# Fitting a minibinder to a phage ABA sandwich domain

An arginine projects from the first helix of the target, a phage ABA sandwich domain-containing protein from Paenibacillus. Beside it lies a sheet with an open edge and exposed hydrophobic side chains.

Target: MNEQQIRDMKPGPEMDRLIAKTLYNARPCGLEGREDMFIIIGDFGPNDARPFLGGWYDRHWSTTEEKAWESIPKYSIDISAAWEIFVKFDMPILKKWFDQDDTDWYTCRIGTIIISARTAPEAICKAALLAIGGAES

Starting binder, 91 residues: GDVVIIRVTAEFAPELREVYRKVQAAGGRDSPELREQMIRVLEKVIRANDDPGAEEFARAVERMRFRNLLELLEMYLEQAEAAEAEERRRQ

This is the structural model for those sequences.
């Protein structure tokens, strides 16, 4: 995915999944012998592969992969979820300031990327994706 | 637009540094002249990125309080100086 696609992507499930895949290697996990049990797992550190929902309990599993993906954190709209992304980077910066008649502006710096956007979750997620995507390109 | 991507290249470091030095020499004191100089260099950086949101954000910068302008100037200067250092390492 190129920079323009990330820039133009709207906050929502697509961005949340891209964040989860890019930063946590998010992937579906099934149960052997069961075609109706799926959960999304990620890598949260060395030897720390686990579900995004915080547990392996049956009630956290979904009947399809698509439904399992719907349960990952809403990184691009929920500031608590976005903060988990923000703090993963070295010396990140987030600044808030007001515009006249509009909503707030937020400026996020991660690495060499500076994003200004109308919400903090969007600024954080796009800065993170571009900072990592730029390194991989 | 509602989003702008900014990358600050080494070429802006001298101008950003000079404006920052003037603000520091004035003790960080708000003044119309320093405000105008900060806005001018920040807009130059913003518009250099050729981003669809650059013009809208530049206009928003024109309305920022002095302290917010100074914080943005510091951020852009830090990035410009990092870019200078990286260029030196590659020589």
């Amino acid at each position: 995915m190129n920079e323009q696609q990330i820039r133009d992507m709207k906050p929502g499930p697509e961005m949340d999944r891209l964040i989860a895949k890019t930063l946590y290697n998010a992937r579906p996990c099934g149960l052997e012998g069961r075609e109706d049990m799926f959960i999304i797992i990620g890598d949260f550190g060395p030897n720390d592969a686990r579900p995004f929902l915080g547990g392996w309990y049956d009630r956290h599993w979904s009947t399809t992969e698509e439904k399992a993906w719907e349960s990952i954190p809403k990184y691009s709209i929920d500031i608590s979820a976005a903060w988990e992304i923000f703090v993963k980077f070295d010396m990140p910066i987030l600044k808030k300031w007001f515009d006249q008649d509009d909503t707030d502006w937020y400026t996020c710096r991660i690495g060499t990327i500076i994003i200004s956007a109308r919400t903090a979750p969007e600024a954080i997620c796009k800065a993170a994706l571009l900072a990592i995507g730029g390194a991989e390109s | 637009g509602d989003v702008v991507i900014i990358r600050v290249t080494a070429e802006f470091a001298p101008e950003l540094r000079e404006v920052y030095r003037k603000v520091q020499a004035a003790g960080g004191r708000d003044s119309p002249e320093l405000r105008e100089q900060m806005i001018r260099v920040l807009e130059k950086v913003i518009r250099a990125n050729d981003d669809p949101g650059a013009e809208e954000f530049a206009r928003a910068v024109e309305r920022m309080r002095f302290r917010n302008l100074l914080e943005l100037l510091e951020m852009y200067l830090e990035q410009a100086e990092a870019a200078e250092a990286e260029e030196r390492r590659r020589q």

Every structure and effect described here is computed by a predictive model, not measured.

The binder's first strand pairs with the target's edge strand at I114 and S116, while its third and fourth helices cover the sheet from W105 and W97 across to R109. Each step applies swaps to the binder and compares the result with the working design, the best so far.

## Step 1: I5A and M75I

What happens with a smaller strand residue and a branched one in helix 4?

Prediction: Computed binding goes up, and both swaps enter the working design. Binder I5 lies against target E3, R7, I115 and L130; alanine keeps only R7, adding a backbone hydrogen bond to it. Position 75 retains target K95 and I114 but leaves T107 and R109. Binder D2 gains backbone pairing with target R118, so the strand may be seated better.

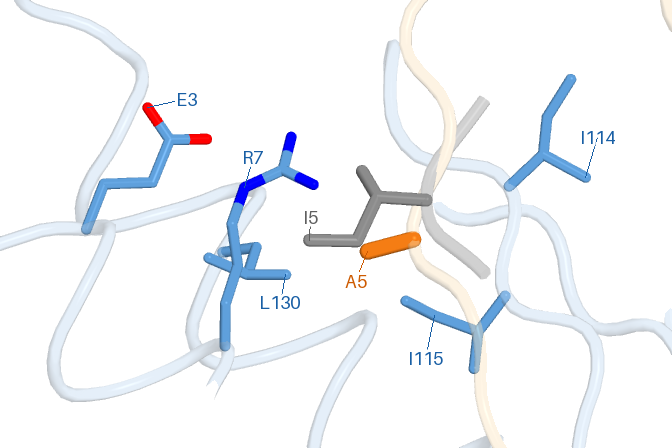
I5A near target E3, R7, I115 and L130, with the old side chain gray, the new one orange and target residues blue. Here and below, any dashes link polar atoms that lie close in one sampled model; the text counts only contacts that most of the models share.

## Step 2: A5W and R35T

Can the strand carry tryptophan while helix 2 takes threonine?

Prediction: The variant scores far below the working design, with no reliable placement. Binder R35 only grazes target Q100, whereas A5 sits against target R7, so crowding by tryptophan is the likelier cause.

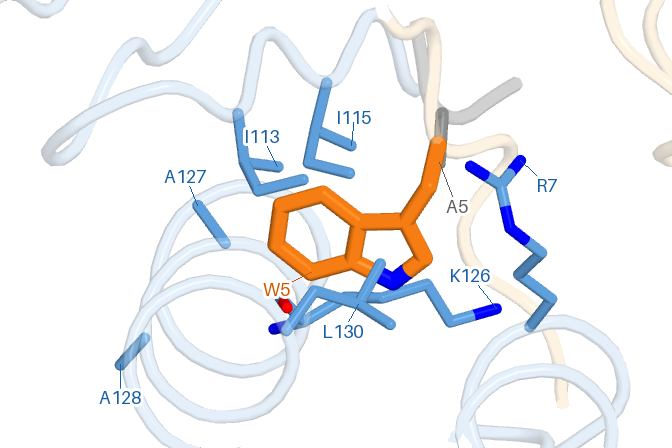
A5W overlaid on the earlier pose, near target R7, I115 and L130.

## Step 3: I6V and M64Q

What follows from a shorter strand residue and a polar loop residue?

Prediction: The modelled interface deteriorates sharply. Binder V6 still pairs with target I114. Position 64 trades its contact with target W97 for a hydrogen bond to the F98 backbone, perhaps a poor exchange for nonpolar cover on an aromatic ring.

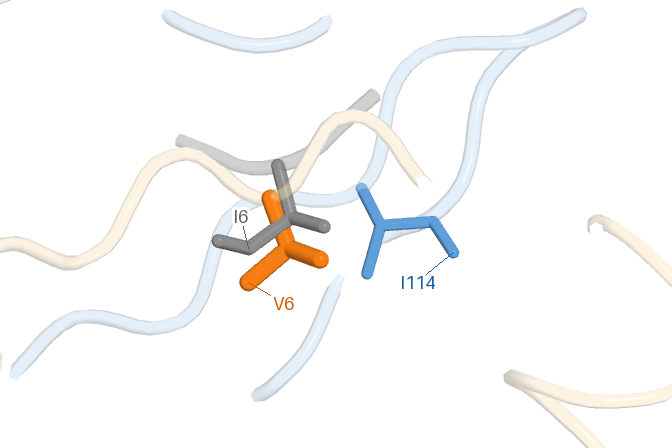
I6V beside target I114.

## Step 4: R35K and R65A

Do these two binder arginines matter?

Prediction: Computed binding goes down. Alanine removes loop residue R65's salt bridge with target D102, probably a greater loss than R35's faint contact with target Q100.

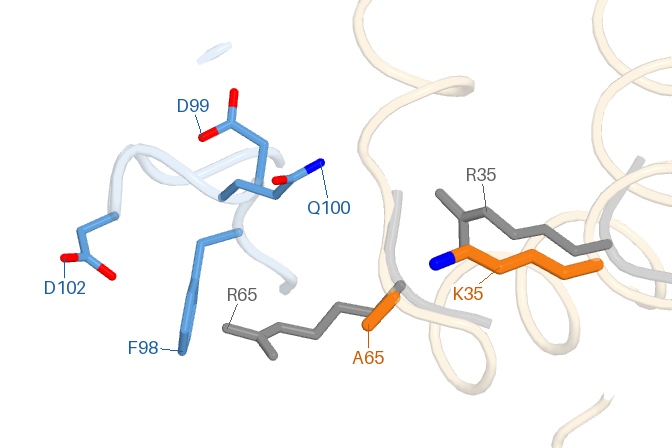
R65A and R35K near target F98, D99, Q100 and D102.

## Step 5: Y76M and E78I

How does helix 4 fare with two aliphatic replacements?

Prediction: It scores far below the working design. Methionine only brushes target I114, where the tyrosine ring rests firmly, and isoleucine cannot form E78's salt bridge with target R109. Either loss could be responsible.

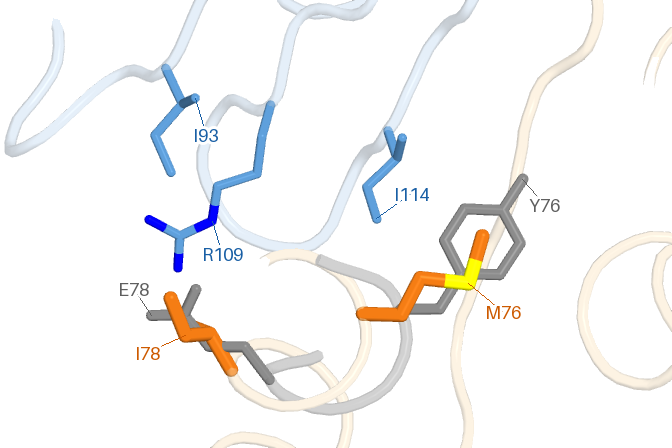
E78I and Y76M near target I93, R109 and I114.

## Step 6: D2E and D51N

What if one loop aspartate lengthens and another turns neutral?

Prediction: Computed binding goes down steeply. Binder position 2 loses its backbone pairing with target R118. Asparagine at 51 keeps aspartate's shape but lacks its charge, and the salt bridge with target R7 disappears.

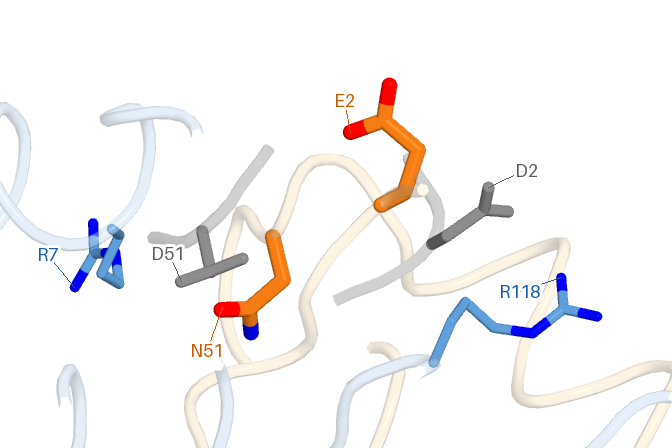
D2E and D51N with target R7 and R118.

## Step 7: D51I and E78D

What comes of a hydrophobic loop residue and a shorter helix acid?

Prediction: The modelled interface deteriorates greatly, leaving the binder's position uncertain. Isoleucine cannot replace D51's salt bridge to target R7, and aspartate may fall short of target R109, the partner of binder E78.

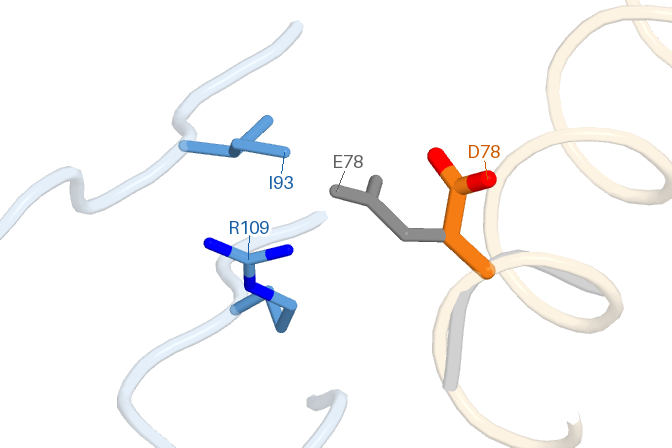
E78D overlaid on the earlier pose, near target I93 and R109.

## Step 8: D50H and Q79Y

How are rings received in this loop and in helix 4?

Prediction: The variant scores far below the working design and is not docked convincingly. Binder D50 is peripheral, but Q79 lies against target R109 and I114 and hydrogen-bonds to the G111 backbone. Tyrosine may be too bulky there.

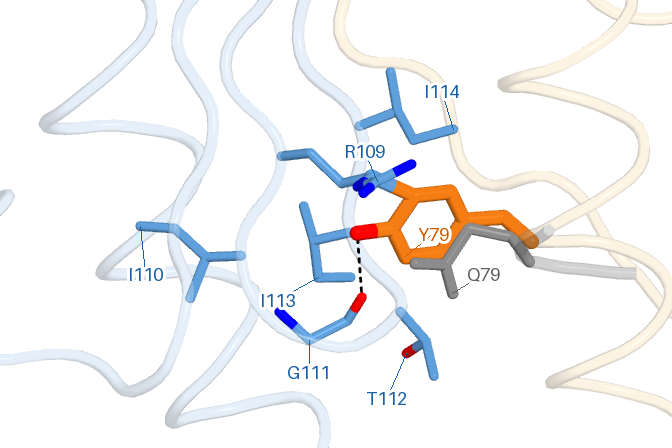
Q79Y near target R109, G111, T112 and I114.

## Step 9: D2A, A5R, D50E and R65L

What does rearranging charges across the strand and loops do?

Prediction: Computed binding goes down heavily, and no dependable complex emerges. Arginine at 5 would bring bulk and like charge beside target R7. Binder R65's bridge to target D102 and D2's side chain against target R118 are also removed, so the cause is unresolved.

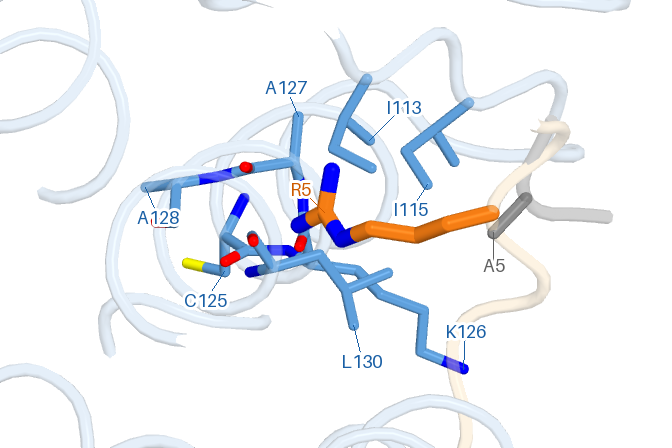
A5R overlaid on the earlier pose, near target I113, I115, K126 and L130.

## Step 10: V4S, D50H, R63M and Q79N

What is the effect of these swaps spread around the interface?

Prediction: The modelled interface deteriorates substantially. Binder S4 keeps the pairing with target S116, and N79 hydrogen-bonds to target R109 and the T112 backbone. H50 makes no lasting contact, however, and methionine at 63 gives up a salt bridge with target D101, one plausible cost.

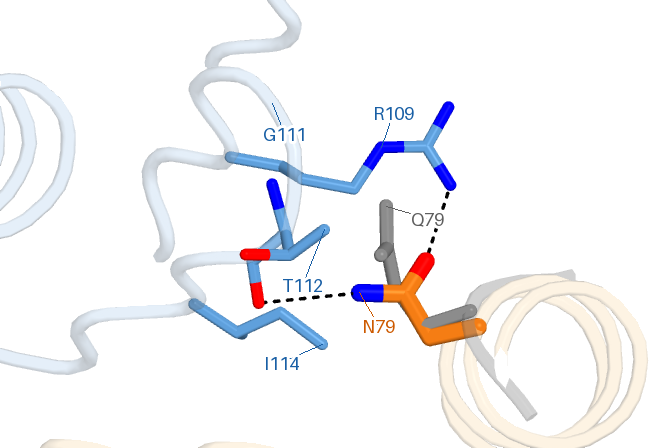
Q79N near target R109, G111, T112 and I114.

## Step 11: A5D and N68D

Does aspartate suit the strand and helix 4?

Prediction: This pair scores far below the working design. Binder D5 forms no salt bridge with target R7 and loses alanine's contacts with it, instead skimming hydrophobic I114 and I115. D68 stays on target W97 but, lacking asparagine's amide donor, loses the hydrogen bond to the F98 backbone.

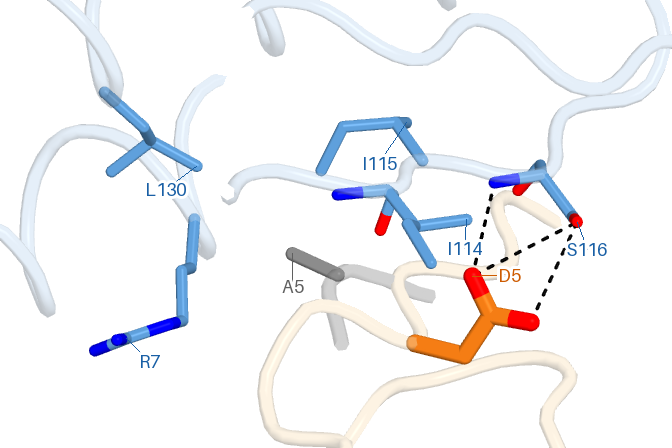
A5D near target R7, I114, I115 and L130.

## Step 12: V4A, P52A, F57L and E78Q

What if three side chains shrink and an acid becomes an amide?

Prediction: Computed binding goes down by a wide margin. Binder A4 still pairs with target S116, L57 retains phenylalanine's neighbours, and A52 loses only faint contacts. The clearest change is at 78, where glutamine forfeits the salt bridge with target R109.

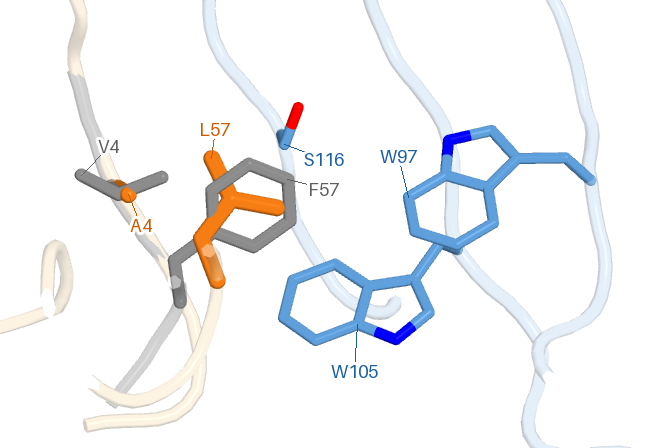
F57L and V4A near target W97, W105 and S116.

## Step 13: V8L, D51P, F57D and E71V

How does the binder respond to this mix of shape and charge changes?

Prediction: The modelled interface deteriorates severely, with no trustworthy binding geometry. Aspartate at 57 would put charge where phenylalanine meets target W97 and W105, and proline removes the bridge to target R7. Binder V8 and E71 have only marginal contacts to lose.

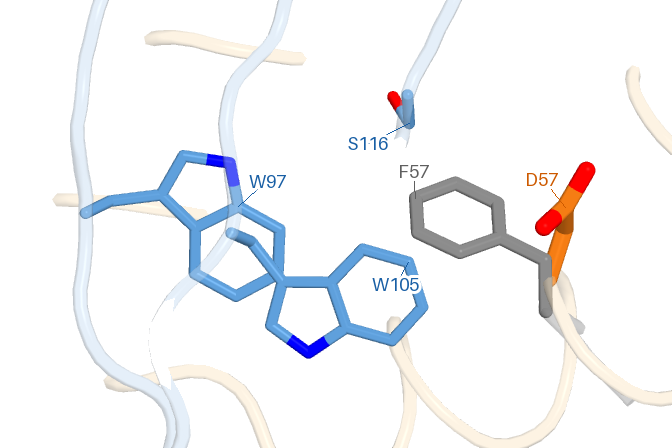
F57D overlaid on the earlier pose, near target W97, W105 and S116.

## Step 14: D51E, R63V, Y76R and E78L

What happens when the charges move among these contact positions?

Prediction: The variant scores far below the working design, and its placement is unreliable. Valine and leucine cannot maintain the salt bridges to target D101 and R109, while arginine replaces the ring on target I114. Whether glutamate could serve at binder position 51 remains open.

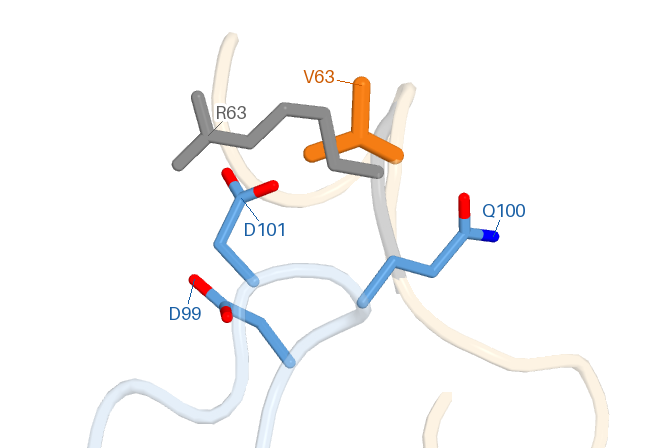
R63V overlaid on the earlier pose, near target D99, Q100 and D101.

## Step 15: V4I and A5V

Is there room for slightly larger side chains on the pairing strand?

Prediction: Computed binding goes down drastically, without a settled pose. Binder V4 pairs with target S116 and A5 meets target R7, so added bulk might disturb the strand. Yet the starting binder holds isoleucine at 5, so size alone is an incomplete explanation.

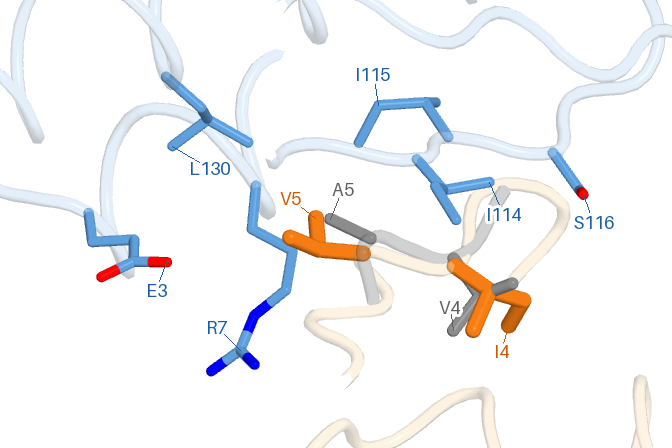
A5V and V4I near target R7, I114, I115 and S116.

## Step 16: V4K and E71R

How do positive charges fare on the strand and helix 4?

Prediction: The modelled interface deteriorates badly, and the binder finds no clear seat. The site is already rich in basic residues. Arginine at 71 would face target K95, which glutamate lightly contacts, so repulsion is plausible.

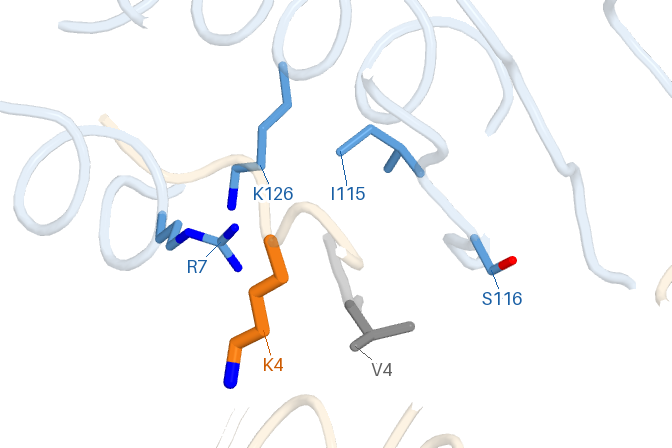
V4K overlaid on the earlier pose, near target R7, I115, S116 and K126.

## Step 17: V3A and A60L

What results from trimming the N-terminal loop and enlarging a helix 3 residue?

Prediction: Computed binding goes up, and the working design takes both swaps. Binder A3 keeps valine's contacts with target A117 and E122. Where A60 hardly reaches target W105, leucine rests against it and D99. Filling that space may explain the gain, though neither swap is tested alone.

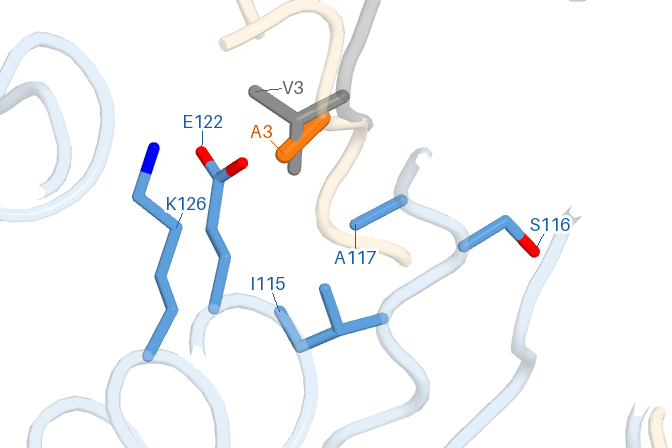
V3A near target A117, E122 and K126.

## Step 18: G1S, Y76F, Q79A and A82V

What does a less polar helix 4 do, together with an N-terminal serine?

Prediction: The variant scores above the working design and replaces it. Binder F76 holds target I114 without tyrosine's hydroxyl, and S1 stays peripheral. A79 keeps target T112 and I114 and adds R109, while V82 newly reaches G111 and T112. Binder V8 gains backbone pairing with T112, suggesting that the swaps together allow a closer fit.

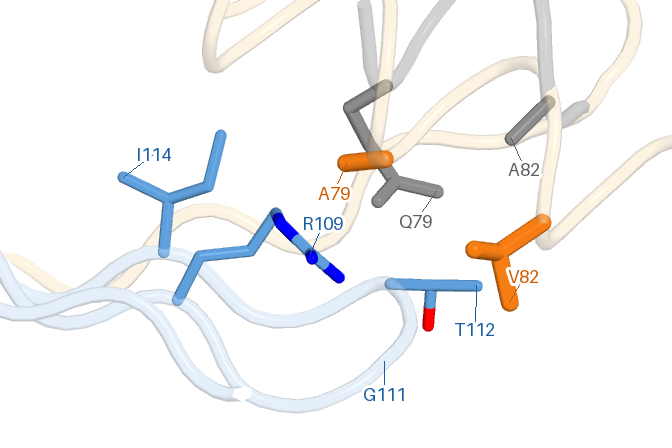
Q79A and A82V near target R109, G111, T112 and I114.

## Step 19: N49E and A79E

What do glutamates do opposite the target's arginines?

Prediction: Computed binding goes down sharply, even though both form salt bridges. Binder E49 bridges to target R7 in place of asparagine's hydrogen bond, and E79 bridges to target R109 but leaves T112. These arginines already have acidic partners, so extra charge may not repay the cost of shedding water.

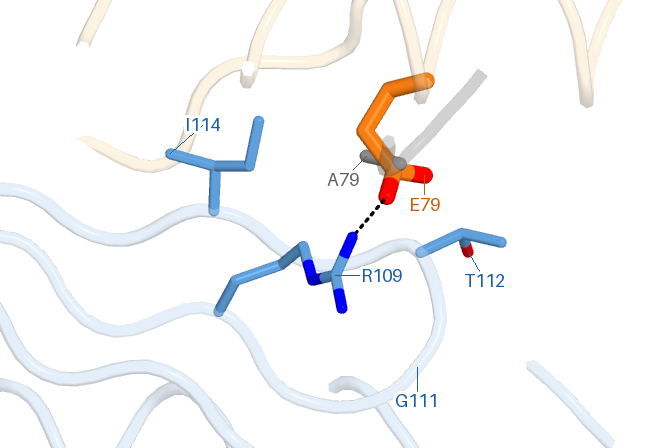
A79E near target R109, G111, T112 and I114.

## What the target wants

The best design comes from step 18 and carries G1S, V3A, I5A, A60L, M75I, Y76F, Q79A and A82V. Its modelled interface is confident and scores far above the start.

Final binder: SDAVAIRVTAEFAPELREVYRKVQAAGGRDSPELREQMIRVLEKVIRANDDPGAEEFARLVERMRFRNLLELLEIFLEAAEVAEAEERRRQ

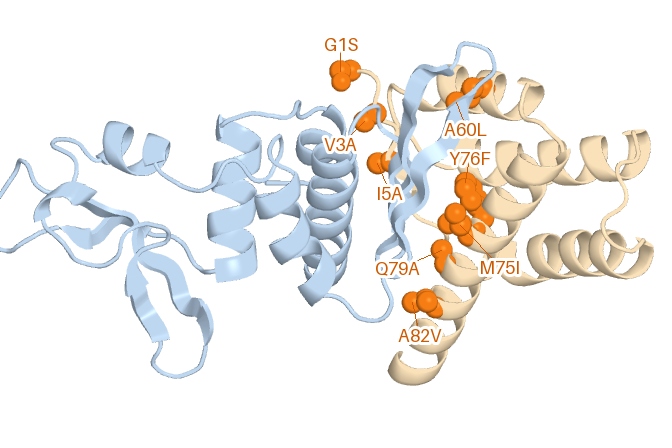
The final complex, with the target pale blue, the binder pale orange and side chains that differ from the start as orange spheres.

Because the swaps come in groups, preferences at single positions are inferences. The predictions favor a strand that pairs through binder V4, I6 and V8 with target S116, I114 and T112, with alanine at binder position 5.

Over the sheet, they favor nonpolar cover: binder F57, L60 and M64 on target W105, M64 and L72 on W97, and I75 and F76 on I114. Compact A79 and V82 suit the target's turn around T112.

Around this core, they favor binder acids D51, E71 and E78 opposite target R7, K95 and R109, and retaining binder R63 and R65 near the target's acidic loop. They argue against bulk or charge at binder positions 5 and 79, polar replacements over the tryptophans, and removing established salt bridges or adding acids simply because an arginine is near.